# Nanobody mutations at the interface with a DndE family protein

The target was a DndE family protein from Gammaproteobacteria.

Target sequence: MKECYFWQDKNSGISVKLPNTMWLNKAVEDELKKQKNITGITPNVAARIAFFKSIEAGFIYDKSQQVQLNGTLKLDKVTWLGMTQLATELLLKQRYPDFTDKELWTAWASHVAQGIELHMK

Starting nanobody, numbered sequentially along the chain: EVQLQESGGGLVQAGGSLRLSCAASGSLSNSYIIGWYRQAPGKQREVVAVIAGPSVTAYVDSVKGRFTISRDNAKNTVYLQMNSLKPEDTAVYYCNVFRIDSPDGEEWGKGTLVTVSS

Folding the sequences together gives this model.
Amino acid sequence: MKECYFWQDKNSGISVKLPNTMWLNKAVEDELKKQKNITGITPNVAARIAFFKSIEAGFIYDKSQQVQLNGTLKLDKVTWLGMTQLATELLLKQRYPDFTDKELWTAWASHVAQGIELHMK
Amino acid sequence: EVQLQESGGGLVQAGGSLRLSCAASGSLSNSYIIGWYRQAPGKQREVVAVIAGPSVTAYVDSVKGRFTISRDNAKNTVYLQMNSLKPEDTAVYYCNVFRIDSPDGEEWGKGTLVTVSS
């Protein structure tokens, strides 16, 4: 019983995580849908690829950058990240140790956007 | 498909070191993220360390400065150097590879037991 509390919600205090439901900027979402039509890769898998390409490239999200989270594809965290969830959260937490859950979500979305731009170029 | 095999686990005194290896049966070039995870008795599996791309690494806070993840692409092998081991590091350690562009995703090793005695 006590072991389970270490990975529970906000009660741990030291383990801020991505929110349970997330979405992207609308233009980014539209590009993922276009990629699905071309490659057959679903938006959630394409977002994972883009995120990791952005991490590999050394992109760092700056909170002063305005990111509009206005996409319509609102999926739970497990659907977006699948089995990469723990790795994704670890990478974000290490790079942005003081971010809130909403700020981590915005960072994730910005990493996805950046990864898509790298792929298109 | 790639099969993963961990080795290097064992019994070690607190303060000691171990080096874990994860050998892949095929090329790791298609992998975007490789990691070490651990599961202690009665606990959920947790991420320990990841390497994304050629050199981007991340570590859970409890192992920072003590553990180092690395990869050798020529040998299709990933390593976890574990120094200054503590009893709370006792767990089964698993390696994992997430393959980008694969709809089936992910490969796990069978695990290697690390026991750290006080």

All structures and binding effects described here, however plausible, were computed and not measured.

## The CDR3 edge and CDR1

Design 1 made the mutation Glu106→Ser in the binder's CDR3, where the glutamate had packed against target Met83. The calculation showed no appreciable change from the starting sequence, which remained the baseline. Serine held no steady contact, while binder Ile100 reached target Arg48. The glutamate's contact apparently contributed little.

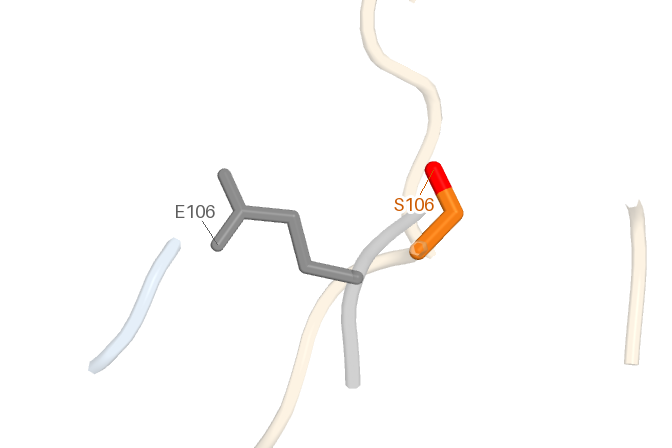
Glu106→Ser, with the old binder laid onto the new pose and no target residue near enough to draw; close-ups show old side chains in gray, new ones in orange and target residues in blue. Only one of the repeated predictions is pictured each time, with dashes for its possible hydrogen bonds; a bond that most other predictions lack is treated as absent in the text.

Design 2 combined Tyr32→Asp + Ala58→Met. Tyr32, in CDR1, had no steady contact, whereas Ala58, in CDR2, sat against the target's helical Leu90, Leu91 and Gln94. A large loss was predicted. Asp32 made no lasting contact, Met58 kept only the leucines, and the pose shifted, separating binder Val50 from those leucines. Methionine may have been too long for the site, although the aspartate could also have contributed.

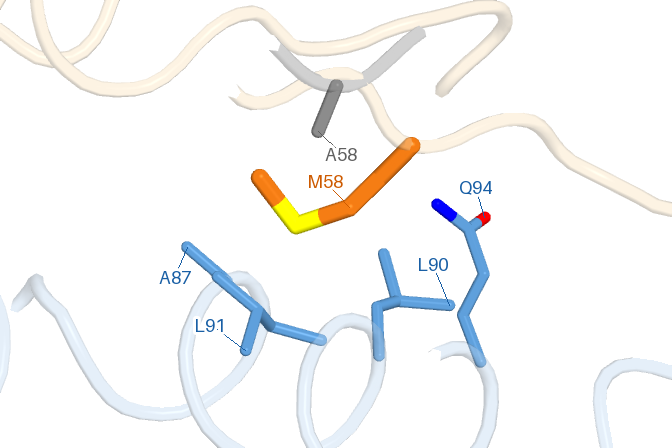
Ala58→Met with target Ala87, Leu90, Leu91 and Gln94.

Design 3 tested Tyr32→Phe, removing the hydroxyl from that unengaged CDR1 ring. Predicted stability was essentially unchanged. Phe32 grazed target Glu56, and binder Asp61 formed a salt bridge with target Lys93. The hydroxyl seemed dispensable in this baseline.

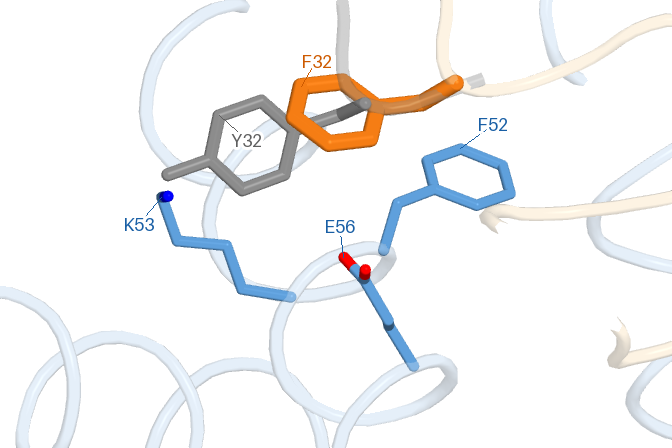
Tyr32→Phe with target Phe52, Lys53 and Glu56.

## CDR2 and the leucine patch

Design 4 paired Tyr32→His + Ala58→Val, again changing the unengaged tyrosine and the alanine beside target Leu90, Leu91 and Gln94. The calculation neither favored nor disfavored it. His32 had no steady partner, and Val58 retained the alanine's contacts. In a shifted pose, binder Val50 lost its packing, while binder Arg45, Ala52 and Val56 met target Phe6, Phe52 and Glu56, respectively. These changes may have offset one another.

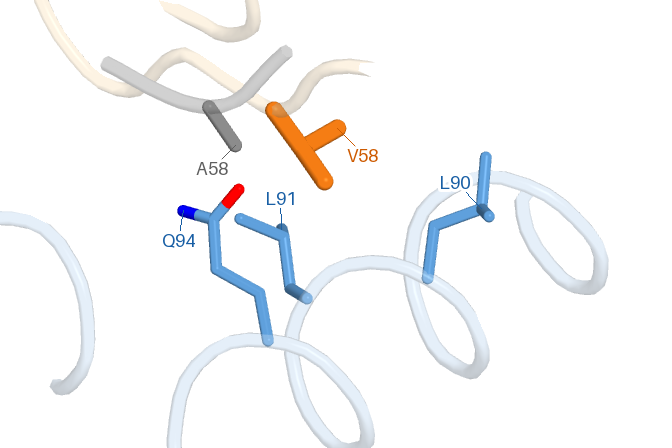
Ala58→Val with target Leu90, Leu91 and Gln94.

Design 5 introduced Ala58→Thr alone at the same leucine-lined site. This was predicted to destabilize the complex strongly. Thr58 touched both target leucines and hydrogen-bonded to target Gln94, but the pose moved: binder Tyr37 left target Leu86, and binder Val50 left target Ala87 and Leu90. Because the similarly shaped valine had been tolerated, albeit alongside His32, the hydroxyl was the likelier problem. Its hydrogen bond apparently did not repay the disturbed packing.

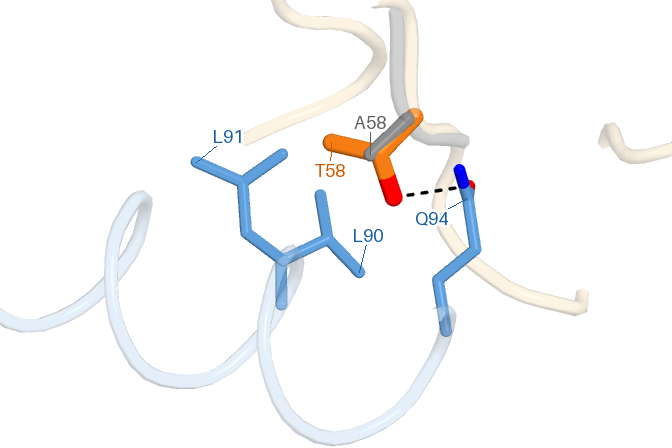
Ala58→Thr with target Leu90, Leu91 and Gln94.

Design 6, Ala58→Phe + Glu106→Arg, replaced both the alanine on the leucine patch and the glutamate on target Met83. It was heavily disfavored by the calculation. Arg106 found no stable partner, and Phe58 packed on target Ile14 and Leu90 in a displaced pose. Binder Val56 gained target Leu91, but Val50 lost some packing and Tyr59 lost its backbone hydrogen bond to target Gln94. The bulky ring plausibly pried CDR2 from the helix.

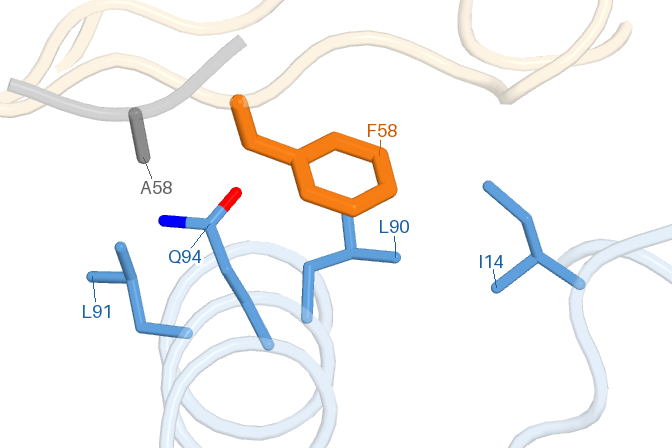
Ala58→Phe with target Ile14, Leu90, Leu91 and Gln94.

Design 7 isolated Glu106→Arg, reversing the charge next to target Met83. Neither gain nor loss was predicted. Arg106 again had no steady contact. Target Thr84 exchanged binder Phe98 for Ile33, and binder Val50 lost target Leu91. This tolerance pointed to Phe58 as the main liability in design 6.

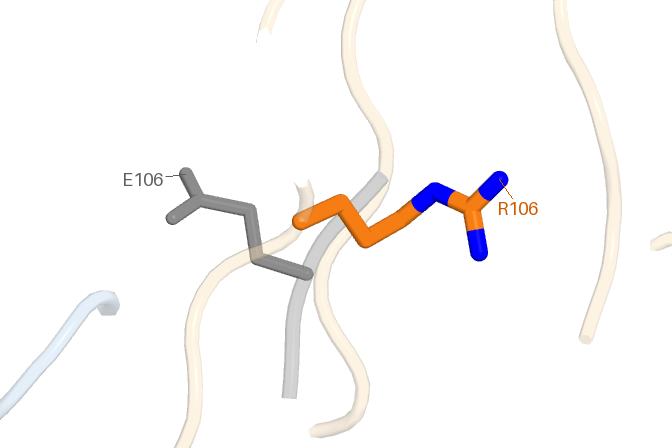
Glu106→Arg, with the old binder laid onto the new pose and no target residue near enough to draw.

## Around target Phe52, Ile55 and Met83

Design 8 carried Ile33→Val + Ser55→Asp. In CDR1, Ile33 had packed on target Phe52; in CDR2, Ser55 had no steady contact. The pair was predicted to stabilize the complex and became the new baseline. Val33 touched both Phe52 and Ala87 of the target, binder Phe98 also reached Phe52, and Asp55 remained unengaged. The shorter valine may have allowed closer hydrophobic packing, but neither mutation was tested alone.

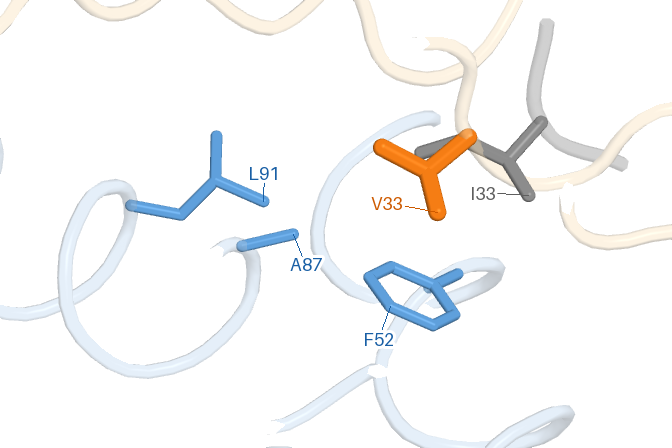
Ile33→Val with target Phe52, Ala87 and Leu91.

Design 9 joined Tyr59→Asn + Asp104→Thr. Tyr59, in CDR2, had hydrogen-bonded through its backbone to target Gln94, and Asp104, in CDR3, had only brushed target Met83. The predicted effect was neutral, so the baseline stood. Asn59 preserved the bond, as a main-chain interaction would allow, and Thr104 lightly touched target Arg48. Neither original side chain appeared essential here.

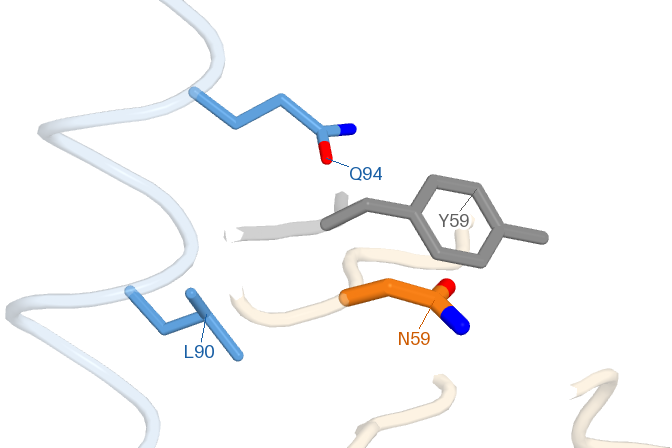
Tyr59→Asn with target Leu90 and Gln94.

In design 10, Ser29→Thr + Val56→Ala altered a CDR1 serine without steady contacts and a CDR2 valine resting on target Ile55. The result was a predicted loss. Thr29 was also unengaged, and Ala56 made only glancing contact with target Ile55 and Leu91. Reduced hydrophobic coverage at position 56 was the likelier cause, although the mutations were not separated.

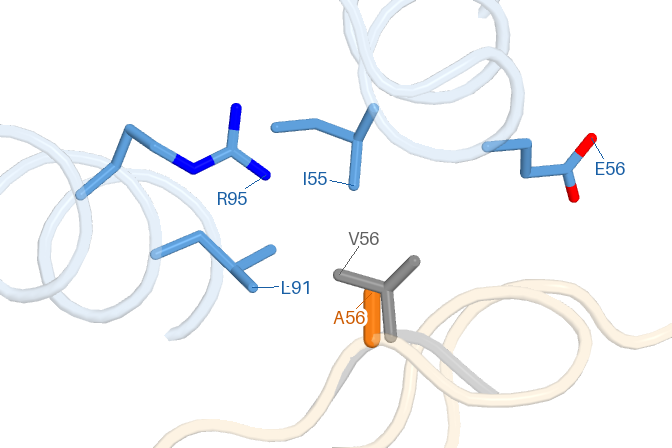
Val56→Ala with target Ile55, Glu56, Leu91 and Arg95.

Design 11, Glu106→Gly, removed the side chain that lay against target Met83. The calculation favored it, and it was carried forward with Val33 and Asp55 as the baseline. Gly106 had no steady contact, so the contacts did not explain the gain. Serine and arginine had been neutral on the earlier baseline, suggesting that glycine's backbone freedom, more than removal of the negative charge, might have helped CDR3 settle.

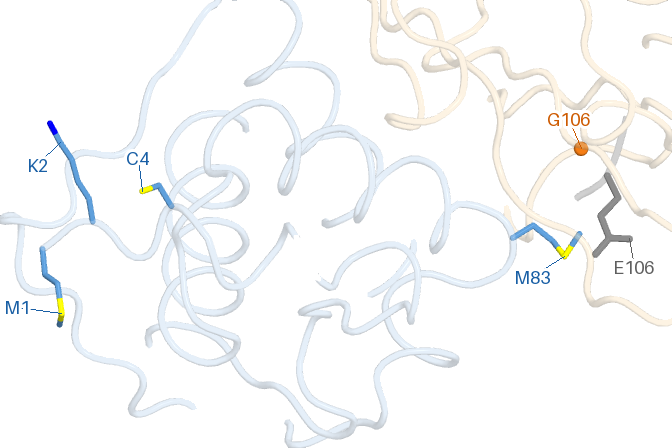
Glu106→Gly with target Met1, Lys2, Cys4 and Met83.

## The central contacts and the CDR3 tip

Design 12 made Val50→Lys in CDR2, where valine had nestled against target Ala87, Leu90 and Leu91. A large predicted loss followed. No reliable binding arrangement emerged, so new contacts could not be assigned. A long, charged side chain was probably difficult to bury against this nonpolar surface.

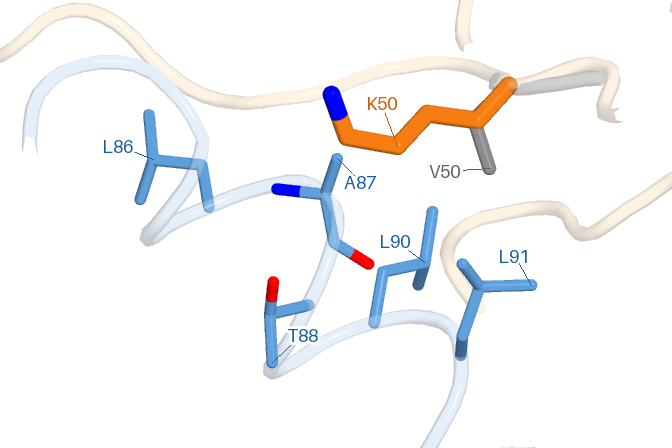
Val50→Lys, with the variant laid onto the earlier design's pose, beside target Leu86, Ala87, Thr88, Leu90 and Leu91.

Design 13 examined Pro103→Glu in CDR3. In this baseline, the proline packed on target Val45 and its backbone hydrogen-bonded to target Arg48. The mutation was predicted to destabilize the complex markedly. Glu103 kept neither interaction and formed no salt bridge with the arginine, while binder Val33 lost target Ala87. Proline's rigid ring had probably both supplied nonpolar contact and held the loop in position.

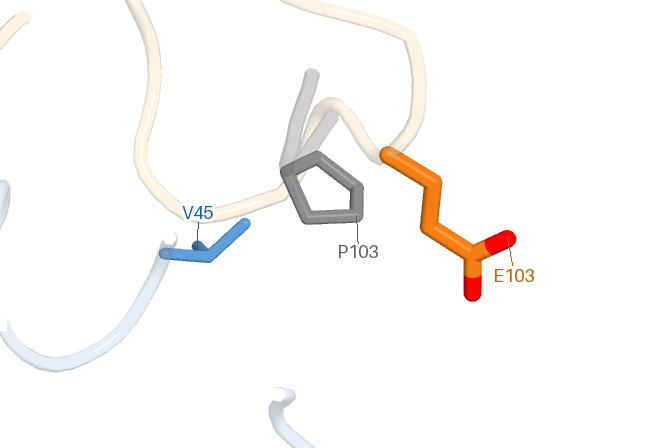
Pro103→Glu with target Val45.

Design 14 combined Tyr32→Phe + Val50→Asp. Binder Tyr32 by now lay against target Ile49, Phe52 and Lys53, and Val50 covered target Ala87, Leu90 and Leu91. The calculation strongly disfavored the pair. Phe32 lost Lys53 and Asp50 lost Leu90; binder Val33 and Phe98 also shed contacts. Burial of a charge was the probable cause, consistent with the lysine result. Phe32 could not be cleared, however, because its neutral result dated from before this position was engaged.

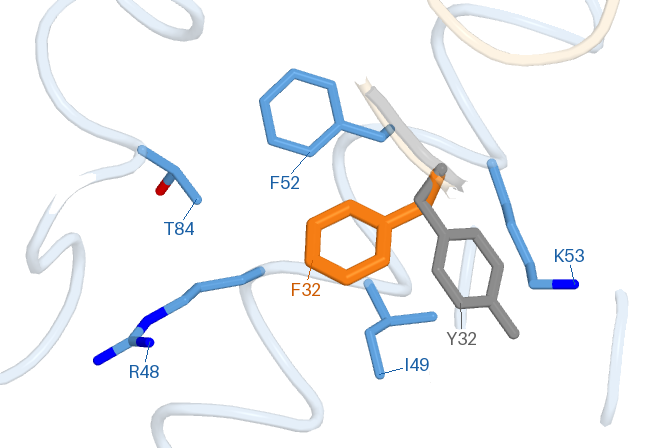
Tyr32→Phe with target Arg48, Ile49, Phe52, Lys53 and Thr84.

## The aromatic cluster and its rim

Design 15, Ala52→Tyr + Gly53→Arg, enlarged adjacent CDR2 residues. The alanine had skimmed target Ile55 and Leu91, and the glycine target Glu56. The predicted loss was large. Both new side chains packed on Glu56, with Arg53 adding a salt bridge, and binder Phe98 and Ile100 gained contacts. However, binder Tyr32 left target Ile49 and Phe52, and Val33 left target Ala87. Added bulk at the rim may have unseated CDR1, outweighing the ion pair.

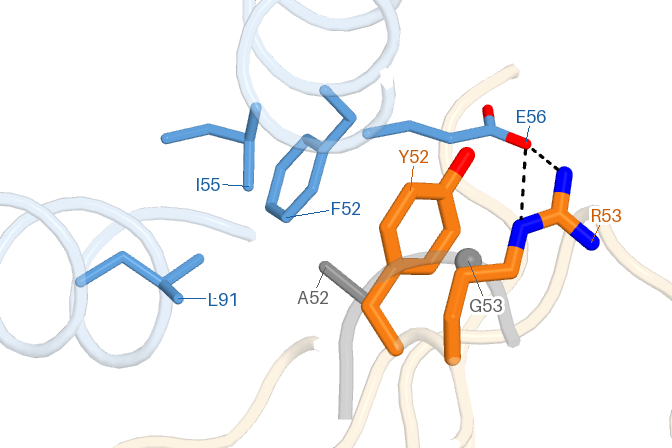
Ala52→Tyr + Gly53→Arg with target Phe52, Ile55, Glu56 and Leu91.

Design 16 made Phe98→Ala, deleting a CDR3 ring that had contacted target Arg48, Ile49, Phe52 and Thr84. This was disfavored by the calculation. Ala98 reached only target Met83 and Thr84, and binder Tyr32 lost Ile49 and Phe52 on the target. Binder Ala52 and Ile100 picked up target Phe52, apparently without fully compensating. The ring probably both filled this space and supported Tyr32.

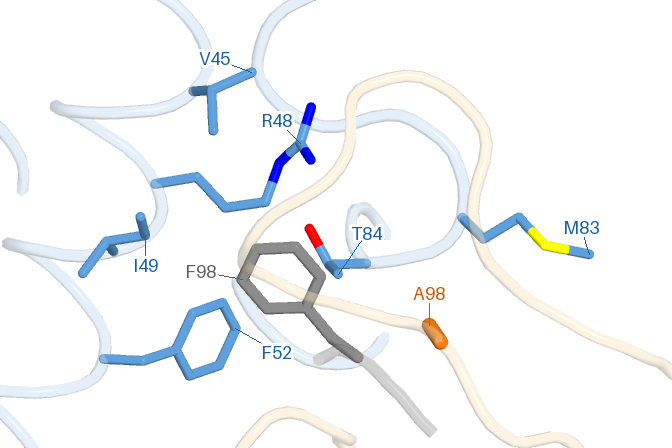
Phe98→Ala with target Val45, Arg48, Ile49, Phe52, Met83 and Thr84.

Design 17, Val33→Ile + Phe98→His, restored the original residue beside target Phe52 and Ala87 and replaced the ring between target Arg48, Ile49, Phe52 and Thr84. Strong destabilization was predicted. Ile33 kept the valine's partners, but His98 instead packed on target Met83 and hydrogen-bonded to its backbone. The pose shifted, binder Pro103 lost its interactions, and Tyr32 left target Ile49. The polar ring likely suited the hydrophobic site poorly, though the reversion may have added to the loss.

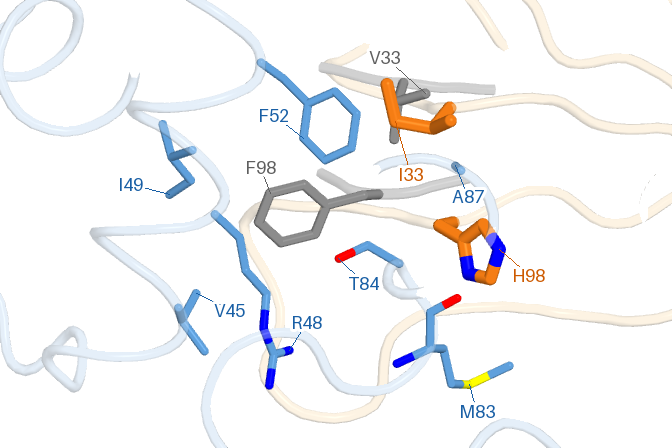
Val33→Ile + Phe98→His with target Arg48, Ile49, Phe52, Met83, Thr84 and Ala87.

Design 18 tested Tyr32→His alone, where tyrosine packed on target Ile49, Phe52 and Lys53. It produced a large predicted loss. His32 held no steady contact, binder Val33 lost target Ala87, and binder Phe98 lost target Arg48 and Ile49, although Ile100 gained target Phe52. Histidine had been tolerated in design 4, when the baseline tyrosine was unengaged. Once packed, the larger ring apparently helped hold its neighbors in place.

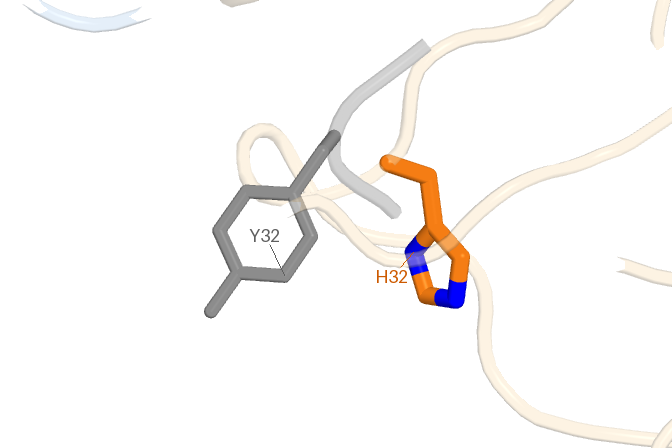
Tyr32→His, with the old binder laid onto the new pose and no target residue near enough to draw.

## The interface as a whole

The best design overall was design 11, carrying Ile33→Val + Ser55→Asp + Glu106→Gly. It showed a large predicted gain over the start, and its interface was modelled with confidence.

Final sequence: EVQLQESGGGLVQAGGSLRLSCAASGSLSNSYVIGWYRQAPGKQREVVAVIAGPDVTAYVDSVKGRFTISRDNAKNTVYLQMNSLKPEDTAVYYCNVFRIDSPDGGEWGKGTLVTVSS

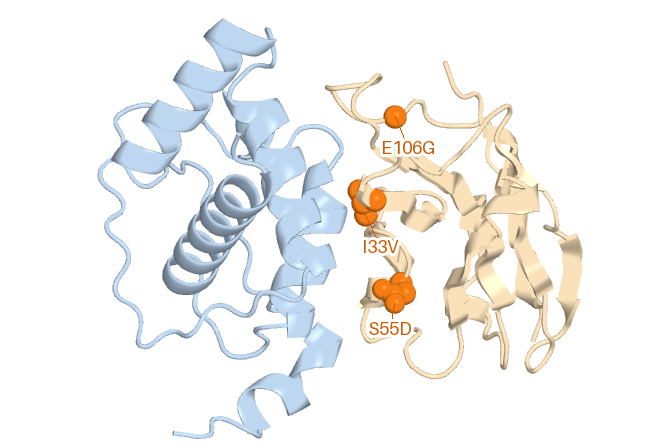
The final complex, with the target in pale blue, the binder in pale orange and side chains differing from the start as orange spheres.

The predictions favored close nonpolar packing on two helical surfaces of the target. At target Leu86, Ala87, Leu90 and Leu91, they favored a compact hydrophobic Val50 and a small Ala58 on the binder, flanked by framework Tyr37 and Val47. Binder Val56 covered nearby target Ile55, and the backbones of Thr57 and Tyr59 bonded to target Gln94, with the side chain at 59 apparently replaceable.

Around target Ile49 and Phe52, the predictions favored large aromatic rings at binder positions 32 and 98, accompanied by Val33 and Ile100. They also favored proline at 103, against target Val45 and Arg48, and glycine at 106. Binder Asp104 formed a salt bridge with target Arg48, and framework Trp108 packed on target Met83.

The calculations argued against charge at binder position 50, bulk or a hydroxyl at 58, joint enlargement of 52 and 53, smaller or more polar residues at 98 or an engaged 32, and glutamate at 103. New hydrogen bonds and salt bridges did not rescue predicted binding when the hydrophobic packing was disturbed.